The target is a HEPN domain-containing protein from Weeksellaceae.

Target sequence: MAINNYEDKSDKTHASAVLLNKNNHYNSSIHCYYYSCFQLLKHFLIEVCNYTEQELNDKTKDKDSHNTIITLAKKYFIENGINSTTLFSCLMLVKKHRITADYKQKFVQKSEVEDVEKKTLYFINDIKKRL

Starting binder sequence: MSLEEFLKFLKKEAEESEGKNEALGELLKELIDQAEENIKLIEELKQKNAKKGKLTDEQIEQFAEEEYQLFIDFYEDFLEDVKEEEAEKKKKKQ

Predicted complex (target, then binder):
């Protein structure tokens, strides 16, 4: 039986994002906020959608694993009649801020991190309700 | 209305932006990859749905349209950020 630690990893990554935010390390905070969402989504796929970790690894070995994981989650929602547009628009916005943080010379501003924090909390809380 | 037509547009934009704006280039790569995954999902849903009755063709088309609108709204928001940055650069140089 496989051990799934992704929820605990997500919680710890989120706590790191909060600490980085409080210390004005905004670029790193956004990375941790985003990654915490991704780790929780893996947990959701394993615990709710009944994927094994091996199945997820097989599906992602030739591709960018983030978008494959997101699409598998979207598949669950549409197949169960659940509208997921708002949920995944939050994740796309967090991803936009991560790209900006990585690829622009300007430092991320506090207002951008505050937006990321709000969207991340919405995403995490919604996914956790479904666990 | 067509995510396939939007995908063609994104690929053209990615080619034209090569080497000019790194952040836009990375955003376009992410949108292209997500659009390709969504198109595959939509095709899968249509193939599986024919006789099961759990999803109608109309529900699948509504999902496709909502995803298309999400992608275009996201792309247009990013372009507005680029325009604001360009305006700020011009203001500082004056």
């Amino acid at each position: 039986m496989a051990i799934n630690n992704y929820e605990d990893k997500s919680d710890k990554t989120h706590a790191s994002a909060v600490l980085l935010n409080k210390n004005n390390h905004y670029n790193s905070s956004i990375h941790c906020y985003y990654y915490s969402c991704f780790q929780l989504l893996k947990h959701f796929l394993i615990e709710v959608c009944n994927y094994t970790e091996q199945e997820l690894n097989d599906k992602t070995k030739d591709k960018d694993s983030h978008n494959t994981i997101i699409t598998l989650a979207k598949k669950y929602f549409i197949e169960n009649g659940i509208n997921s547009t708002t949920l995944f628009s939050c994740l796309m916005l967090v991803k936009k801020h991560r790209i900006t943080a990585d690829y622009k010379q300007k430092f991320v501003q506090k207002s951008e991190v505050e937006d990321v924090e709000k969207k991340t909390l919405y995403f995490i809380n919604d996914i956790k309700k479904r666990l | 209305m067509s995510l396939e037509e939007f995908l063609k547009f994104l690929k053209k934009e990615a080619e034209e932006s090569e080497g000019k704006n790194e952040a836009l280039g990375e955003l376009l790569k992410e949108l292209i990859d997500q659009a390709e995954e969504n198109i595959k999902l939509i095709e899968e849903l249509k193939q599986k749905n024919a006789k099961k009755g759990k999803l109608t063709d109309e529900q699948i088309e509504q999902f496709a349209e909502e995803e298309y609108q999400l992608f275009i709204d996201f792309y247009e928001d990013f372009l507005e950020d680029v325009k604001e940055e360009e305006a700020e650069k011009k203001k500082k140089k004056q």

All structures and effects on binding described here come from computational prediction, not laboratory measurement.

What happens when the binder's Glu30, which forms a salt bridge with target Lys95, hydrogen-bonds to Asn67 and rests against Ile99, is shortened to Asp?

Result: Predicted affinity increases, and this variant becomes the current lead. Asp30 keeps the same partners, and binder Phe78 now touches target Thr100. The shorter side chain may let the binder settle closer without giving up the charge pair.

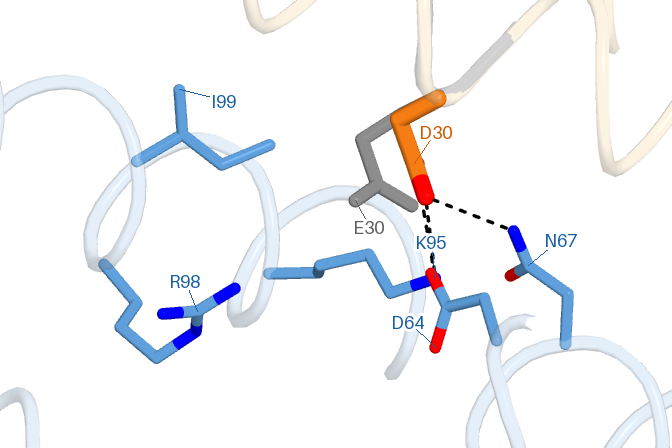
Glu30 to Asp, with the old side chain in gray, the new one in orange, and target Asp64, Asn67, Lys95, Arg98 and Ile99 in blue. Only one of the repeated predictions is pictured each time, with dashes for its possible hydrogen bonds; the description keeps to bonds found in a majority of the models.

Binder Asp30 pairs with target Lys95 but also sits near the negatively charged Asp64. What does the uncharged alternative, Asp30 to Gln, do?

Result: Predicted binding is weaker, so Asp30 stays. Gln hydrogen-bonds to target Asp64, Asn67 and Lys95, but loses the salt bridge and the Ile99 contact. Those apparently matter more than relieving the repulsion.

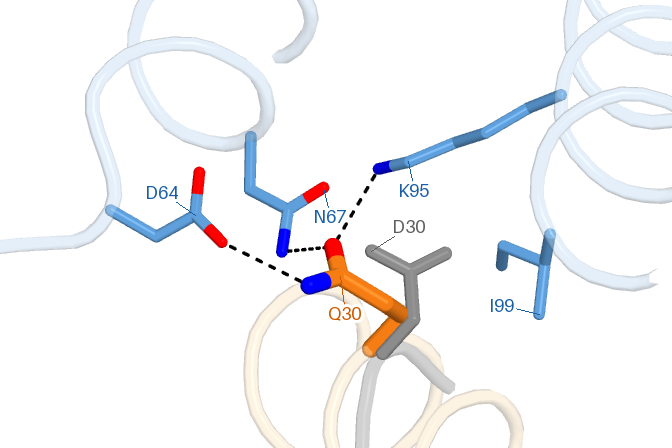
Asp30 to Gln beside target Asp64, Asn67, Lys95 and Ile99.

Binder Glu67 forms a salt bridge with target Lys74. How does Glu67 to Arg fare?

Result: Predicted affinity decreases sharply. The binder cannot be placed reliably, so its new contacts are unknown. Repulsion between the arginine and the target lysine is a likely cause.

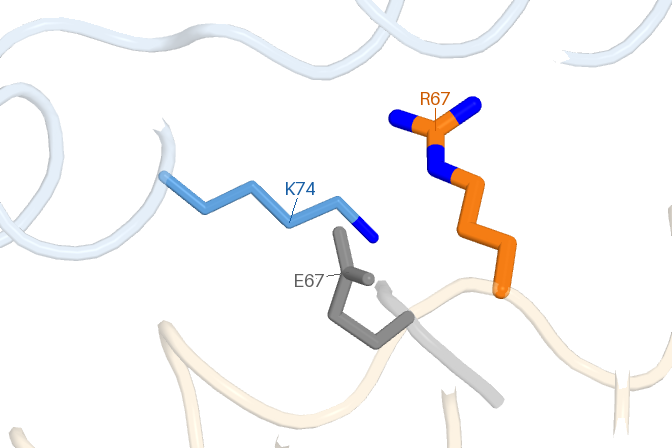
Glu67 to Arg near target Lys74, overlaid on the current lead's pose.

In a binder loop, Leu55 leans on target Ile78. What comes of changing Leu55 to Tyr?

Result: Predicted binding is weaker, and the edit is dropped. The tyrosine lies against target Glu79 instead of Ile78, probably giving up a well-matched hydrophobic contact.

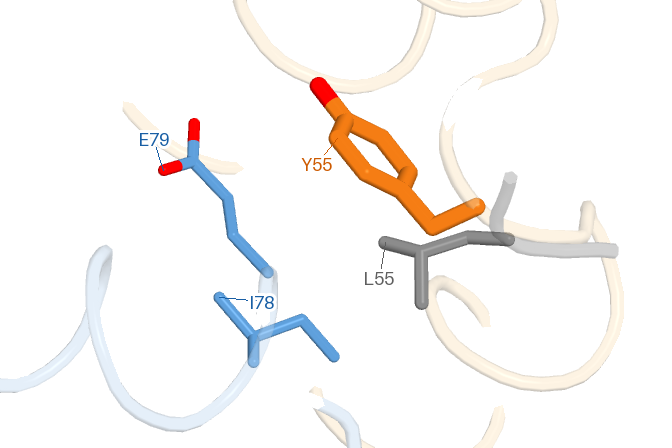
Leu55 to Tyr with target Ile78 and Glu79.

What about Ala23 to Tyr, Leu41 to Phe and Phe78 to Asn together? In the current lead, Ala23 touches target Lys104, Leu41 meets target Thr71 and Lys75, and Phe78 covers target Lys96 and Thr100.

Result: Predicted binding is much weaker. Tyr23 adds contacts, including a hydrogen bond to target Thr100, but Phe41 shifts from target Thr71 to Ile78, and Asn78 keeps only target Lys96. The lost packing may outweigh the gains, though no single edit can be blamed.

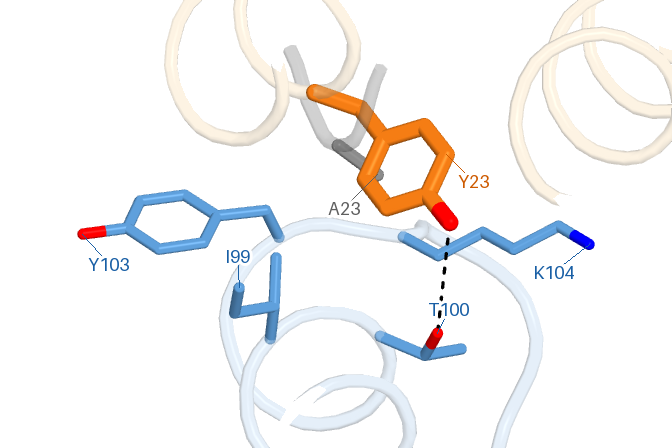
Ala23 to Tyr among target Ile99, Thr100, Tyr103 and Lys104.

How does Leu41 to Tyr do alone, at that same spot against target Thr71 and Lys75?

Result: There is a large decrease in predicted affinity. Tyr41 hydrogen-bonds to target Glu79 and the Lys75 backbone but leaves Thr71, and binder Glu44 loses its salt bridge to target Lys75. Phe also left Thr71, suggesting that an aromatic ring is too bulky for leucine's place.

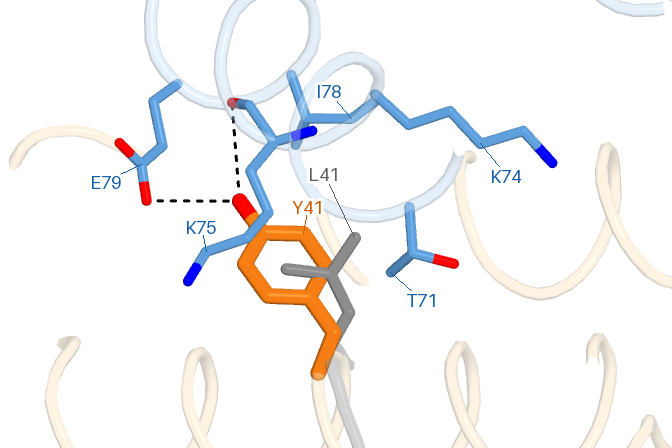
Leu41 to Tyr with target Thr71, Lys75, Ile78 and Glu79.

What follows from combining Leu45 to Phe, Glu66 to Ser, Glu67 to Asp and Asp81 to Asn? Leu45 touches target Ile78 and Glu79, and Glu66 hydrogen-bonds to target Asn83 and Thr85. Glu67 and Asp81 pair with target Lys74 and Lys96, respectively.

Result: Predicted binding is far weaker, and no dependable bound structure emerges. Shortening or neutralizing several acidic side chains may remove too many polar links, but their separate effects are unknown.

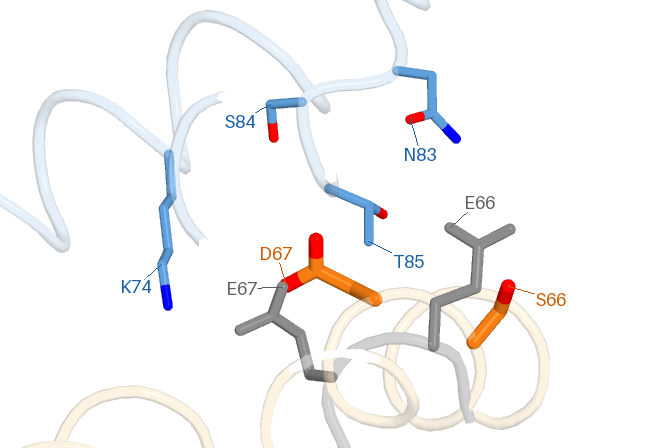
Glu67 to Asp and Glu66 to Ser, overlaid on the current lead's pose, near target Lys74, Asn83 and Thr85.

Binder Leu31 grazes target Met92, Asn38 just reaches target Thr71 and Lys74, and Glu44 pairs with target Lys75. What do Leu31 to Phe, Asn38 to His and Glu44 to Ser do together?

Result: Predicted affinity decreases greatly. Neither new ring finds a lasting partner, and Ser44 hardly reaches target Lys75. The missing salt bridge plausibly contributes, as may the lost pairing of binder Glu88 with target Lys106.

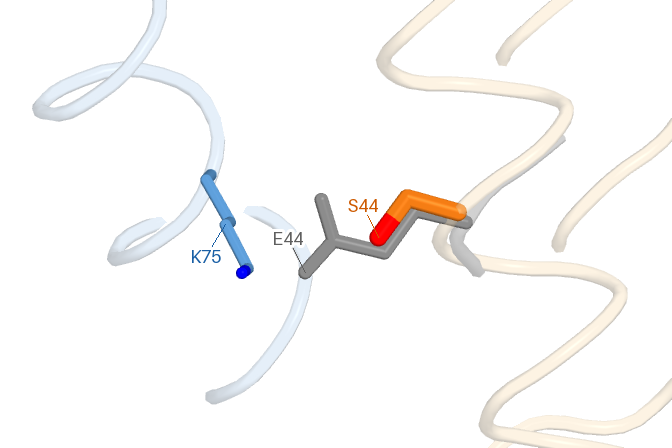
Glu44 to Ser beside target Lys75.

How about Glu26 to Asp, Asp30 to Glu and Glu44 to Leu? Glu26 rests on target Tyr103, while Asp30 and Glu44 pair with target Lys95 and Lys75.

Result: The variant has much weaker predicted binding. Asp26 loses steady contact, Glu30 misses target Lys95 and Asn67, and Leu44 touches target Lys75 without complementing its charge. Glu30 made its salt bridge in the starting binder, so the combination may shift the fit.

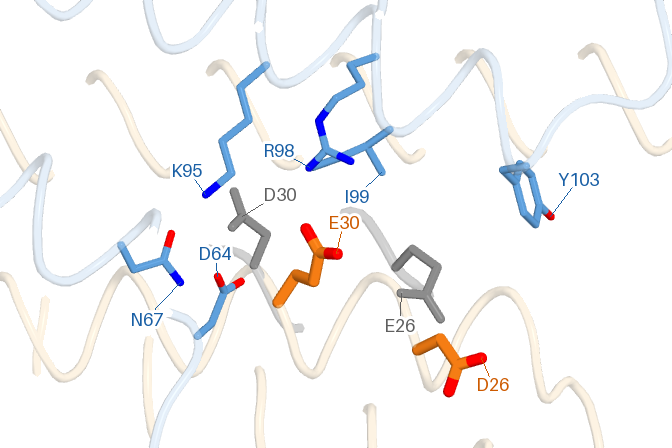
Asp30 to Glu and Glu26 to Asp with target Asn67, Lys95, Ile99 and Tyr103.

Binder Phe74 lies across target Met92, Leu93 and Lys96. What does adding a hydroxyl, Phe74 to Tyr, bring?

Result: Predicted affinity is about the same, and Phe74 stays. Tyr74 leaves target Leu93, while binder Asp77 gains a salt bridge to target Lys96. Gains and losses may roughly cancel.

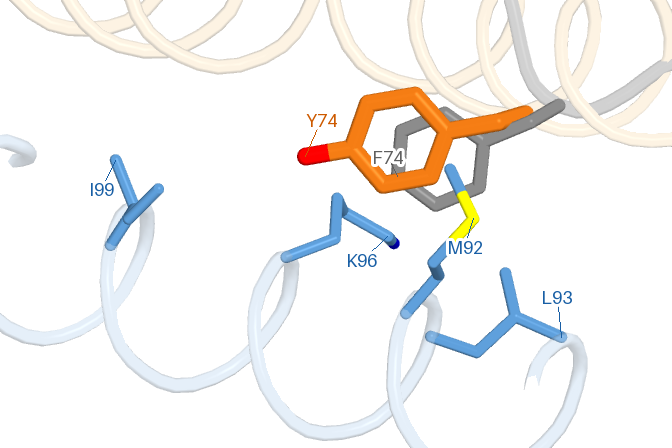
Phe74 to Tyr against target Met92, Leu93, Lys96 and Ile99.

Binder Leu27 only brushes target Lys96 and Ile99. What is the effect of Leu27 to Tyr?

Result: Predicted binding is stronger, making this the current lead. The ring now sits against both target residues, probably filling space that leucine left open. The gain comes even though binder Glu85 loses its salt bridge to target Lys104.

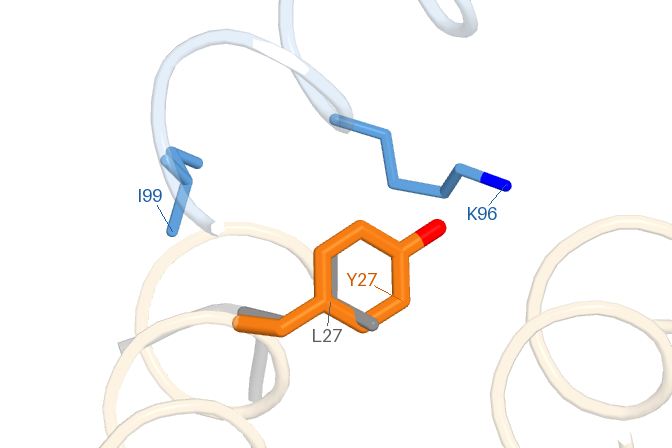
Leu27 to Tyr beside target Lys96 and Ile99.

Binder Asp77 makes glancing contact with target Lys96. How does Asp77 to Ala compare?

Result: Predicted binding is essentially unchanged, and the current lead stands. Ala77 has no consistent target contact, so the acid seems to have contributed little.

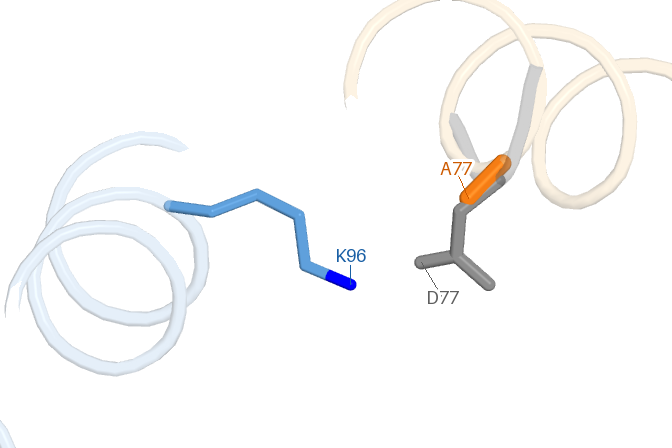
Asp77 to Ala near target Lys96.

What if Asp77 to Ala is joined by Ala23 to Leu, Asp33 to Ser and Lys40 to Glu? Ala23 touches target Tyr103, Asp33 hydrogen-bonds to target Asn67 close to Asp64, and Lys40 faces target Lys63.

Result: Predicted affinity increases, and all four edits enter the current lead. Glu40 forms a salt bridge with target Lys63, Ser33 keeps its hydrogen bond without the negative charge, and Leu23 stays on target Tyr103. Binder Tyr27 also gains a hydrogen bond to target Thr100. Relief of like-charge repulsion is a plausible explanation, though the credit belongs to the set.

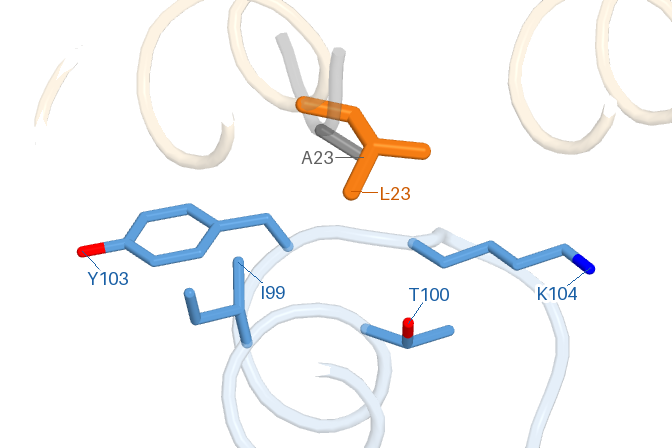
Ala23 to Leu with target Ile99, Thr100, Tyr103 and Lys104.

Binder Glu37 touches target Asn67 and Thr71 and hydrogen-bonds to Thr68. What happens when Glu37 to Gly removes that side chain?

Result: Predicted affinity holds about level, and the edit is not kept. Only a faint contact with target Thr71 remains, which suggests that the glutamate's interactions add little overall.

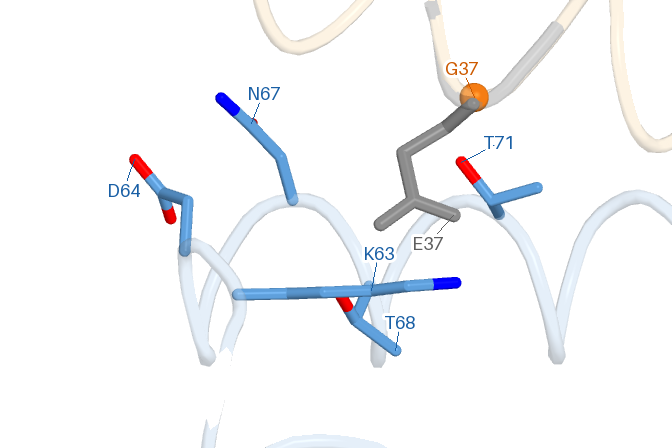
Glu37 to Gly opposite target Asn67, Thr68 and Thr71.

What do Glu37 to Leu, Asn38 to Ile and Lys92 to Glu do as a group? Glu37 has the contacts just described, Asn38 skims target Lys74, and binder Lys92 has no regular target partner.

Result: Stronger predicted binding makes this the current lead. Leu37 rests on target Asn67 and Thr71, Ile38 makes only light contact, and Glu92 still has no partner. Binder Ser33 gains a hydrogen bond to target Asp64. Nonpolar cover around target Thr71 may help, but no edit is isolated.

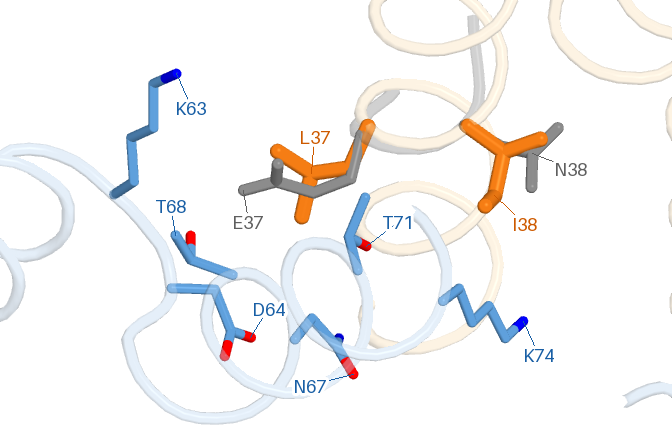
Glu37 to Leu and Asn38 to Ile with target Asn67, Thr68, Thr71 and Lys74.

Binder Glu66 hydrogen-bonds to target Asn83 and Thr85. How does Glu66 to Gln turn out?

Result: Predicted binding is about the same, so Glu66 remains. Gln keeps the same hydrogen bonds, and these neutral partners apparently do not need a charge opposite them.

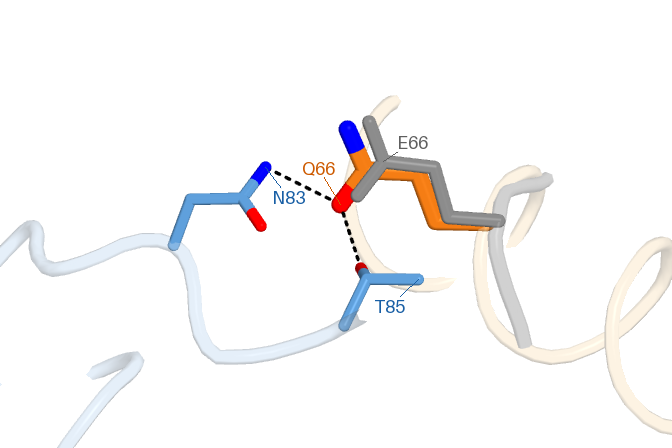
Glu66 to Gln beside target Asn83 and Thr85.

What about Glu67 to Gln, Tyr68 to Leu and Phe74 to Ile? Glu67 pairs with target Lys74, Tyr68 has no persistent target contact, and binder Phe74 covers target Met92, Leu93 and Lys96.

Result: Predicted affinity hardly moves, and the current lead is retained. Gln67 hydrogen-bonds to target Lys74 in place of the salt bridge, and Ile74 still meets target Met92 and Leu93. In this combination, binder position 67 seems to tolerate a neutral polar group.

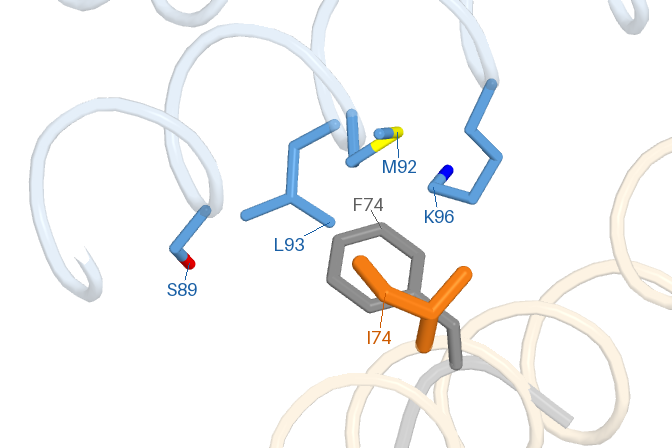
Phe74 to Ile with target Ser89, Met92, Leu93 and Lys96.

How does the binder respond to Asp30 to Ile, Gln34 to Met, Ile38 to Asp and Glu44 to Phe? Asp30 and Glu44 pair with target Lys95 and Lys75, Gln34 touches target Asn67, and Ile38 grazes target Thr71 and Lys74.

Result: Predicted affinity decreases steeply, and the edits are discarded. Met34 reaches target Ile70 and Met92, and Asp38 pairs with target Lys74. However, Ile30 and Phe44 lose their salt bridges, and Ile30 cannot hydrogen-bond to target Asn67. Those losses probably outweigh the new contacts.

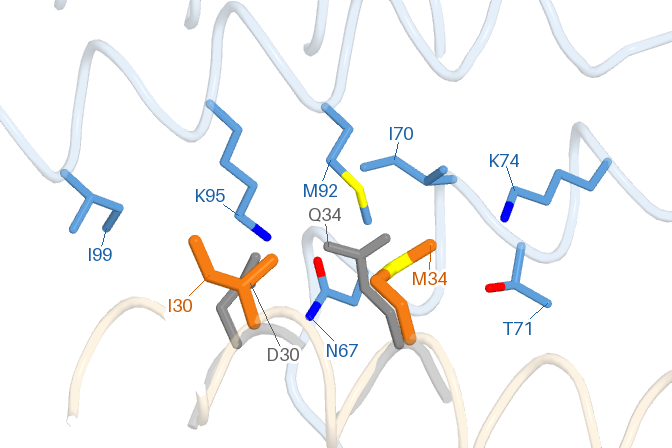
Asp30 to Ile and Gln34 to Met among target Asn67, Ile70, Met92, Lys95 and Ile99.

The best design overall carries Ala23 to Leu, Leu27 to Tyr, Glu30 to Asp, Asp33 to Ser, Glu37 to Leu, Asn38 to Ile, Lys40 to Glu, Asp77 to Ala and Lys92 to Glu. Its predicted binding is much stronger than the starting binder's, and its interface is modelled with confidence.

Final binder sequence: MSLEEFLKFLKKEAEESEGKNELLGEYLKDLISQAELIIELIEELKQKNAKKGKLTDEQIEQFAEEEYQLFIDFYEAFLEDVKEEEAEKKKEKQ

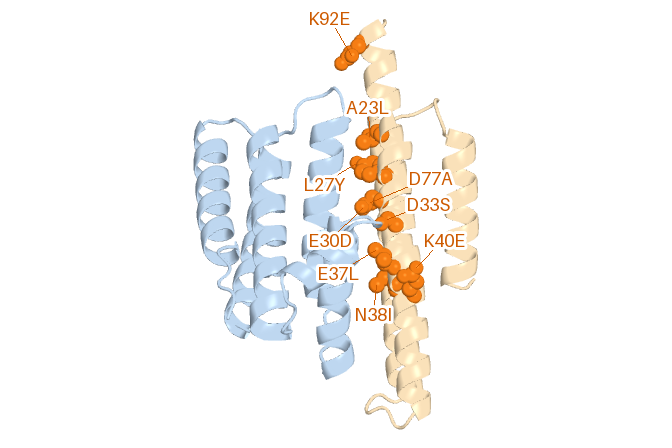
The final complex, with the target in pale blue, the binder in pale orange and side chains that differ from the start as orange spheres.

Against this lysine-rich surface, the predictions favor well-placed acidic side chains. The clearest case is a short Asp at binder position 30, facing target Lys95. Glu40 opposite target Lys63 and Glu44 opposite target Lys75 fit the pattern, as does a neutral Ser33 near target Asp64, though that evidence comes from combined edits. Binder positions 66 and 67 appear to accept Glu or Gln for hydrogen bonding.

For packing, the predictions favor side chains sized to their sites: Tyr27 against target Lys96 and Ile99, Leu41 against target Thr71 and Lys75, and Leu55 on target Ile78. Binder position 74, over target Met92, accepts several largely nonpolar residues, while positions 37 and 77 are forgiving. The predictions argue against Arg at binder position 67, aromatic rings at 41, Tyr at 55, and trading the acids at 30 and 44 for hydrophobic bulk.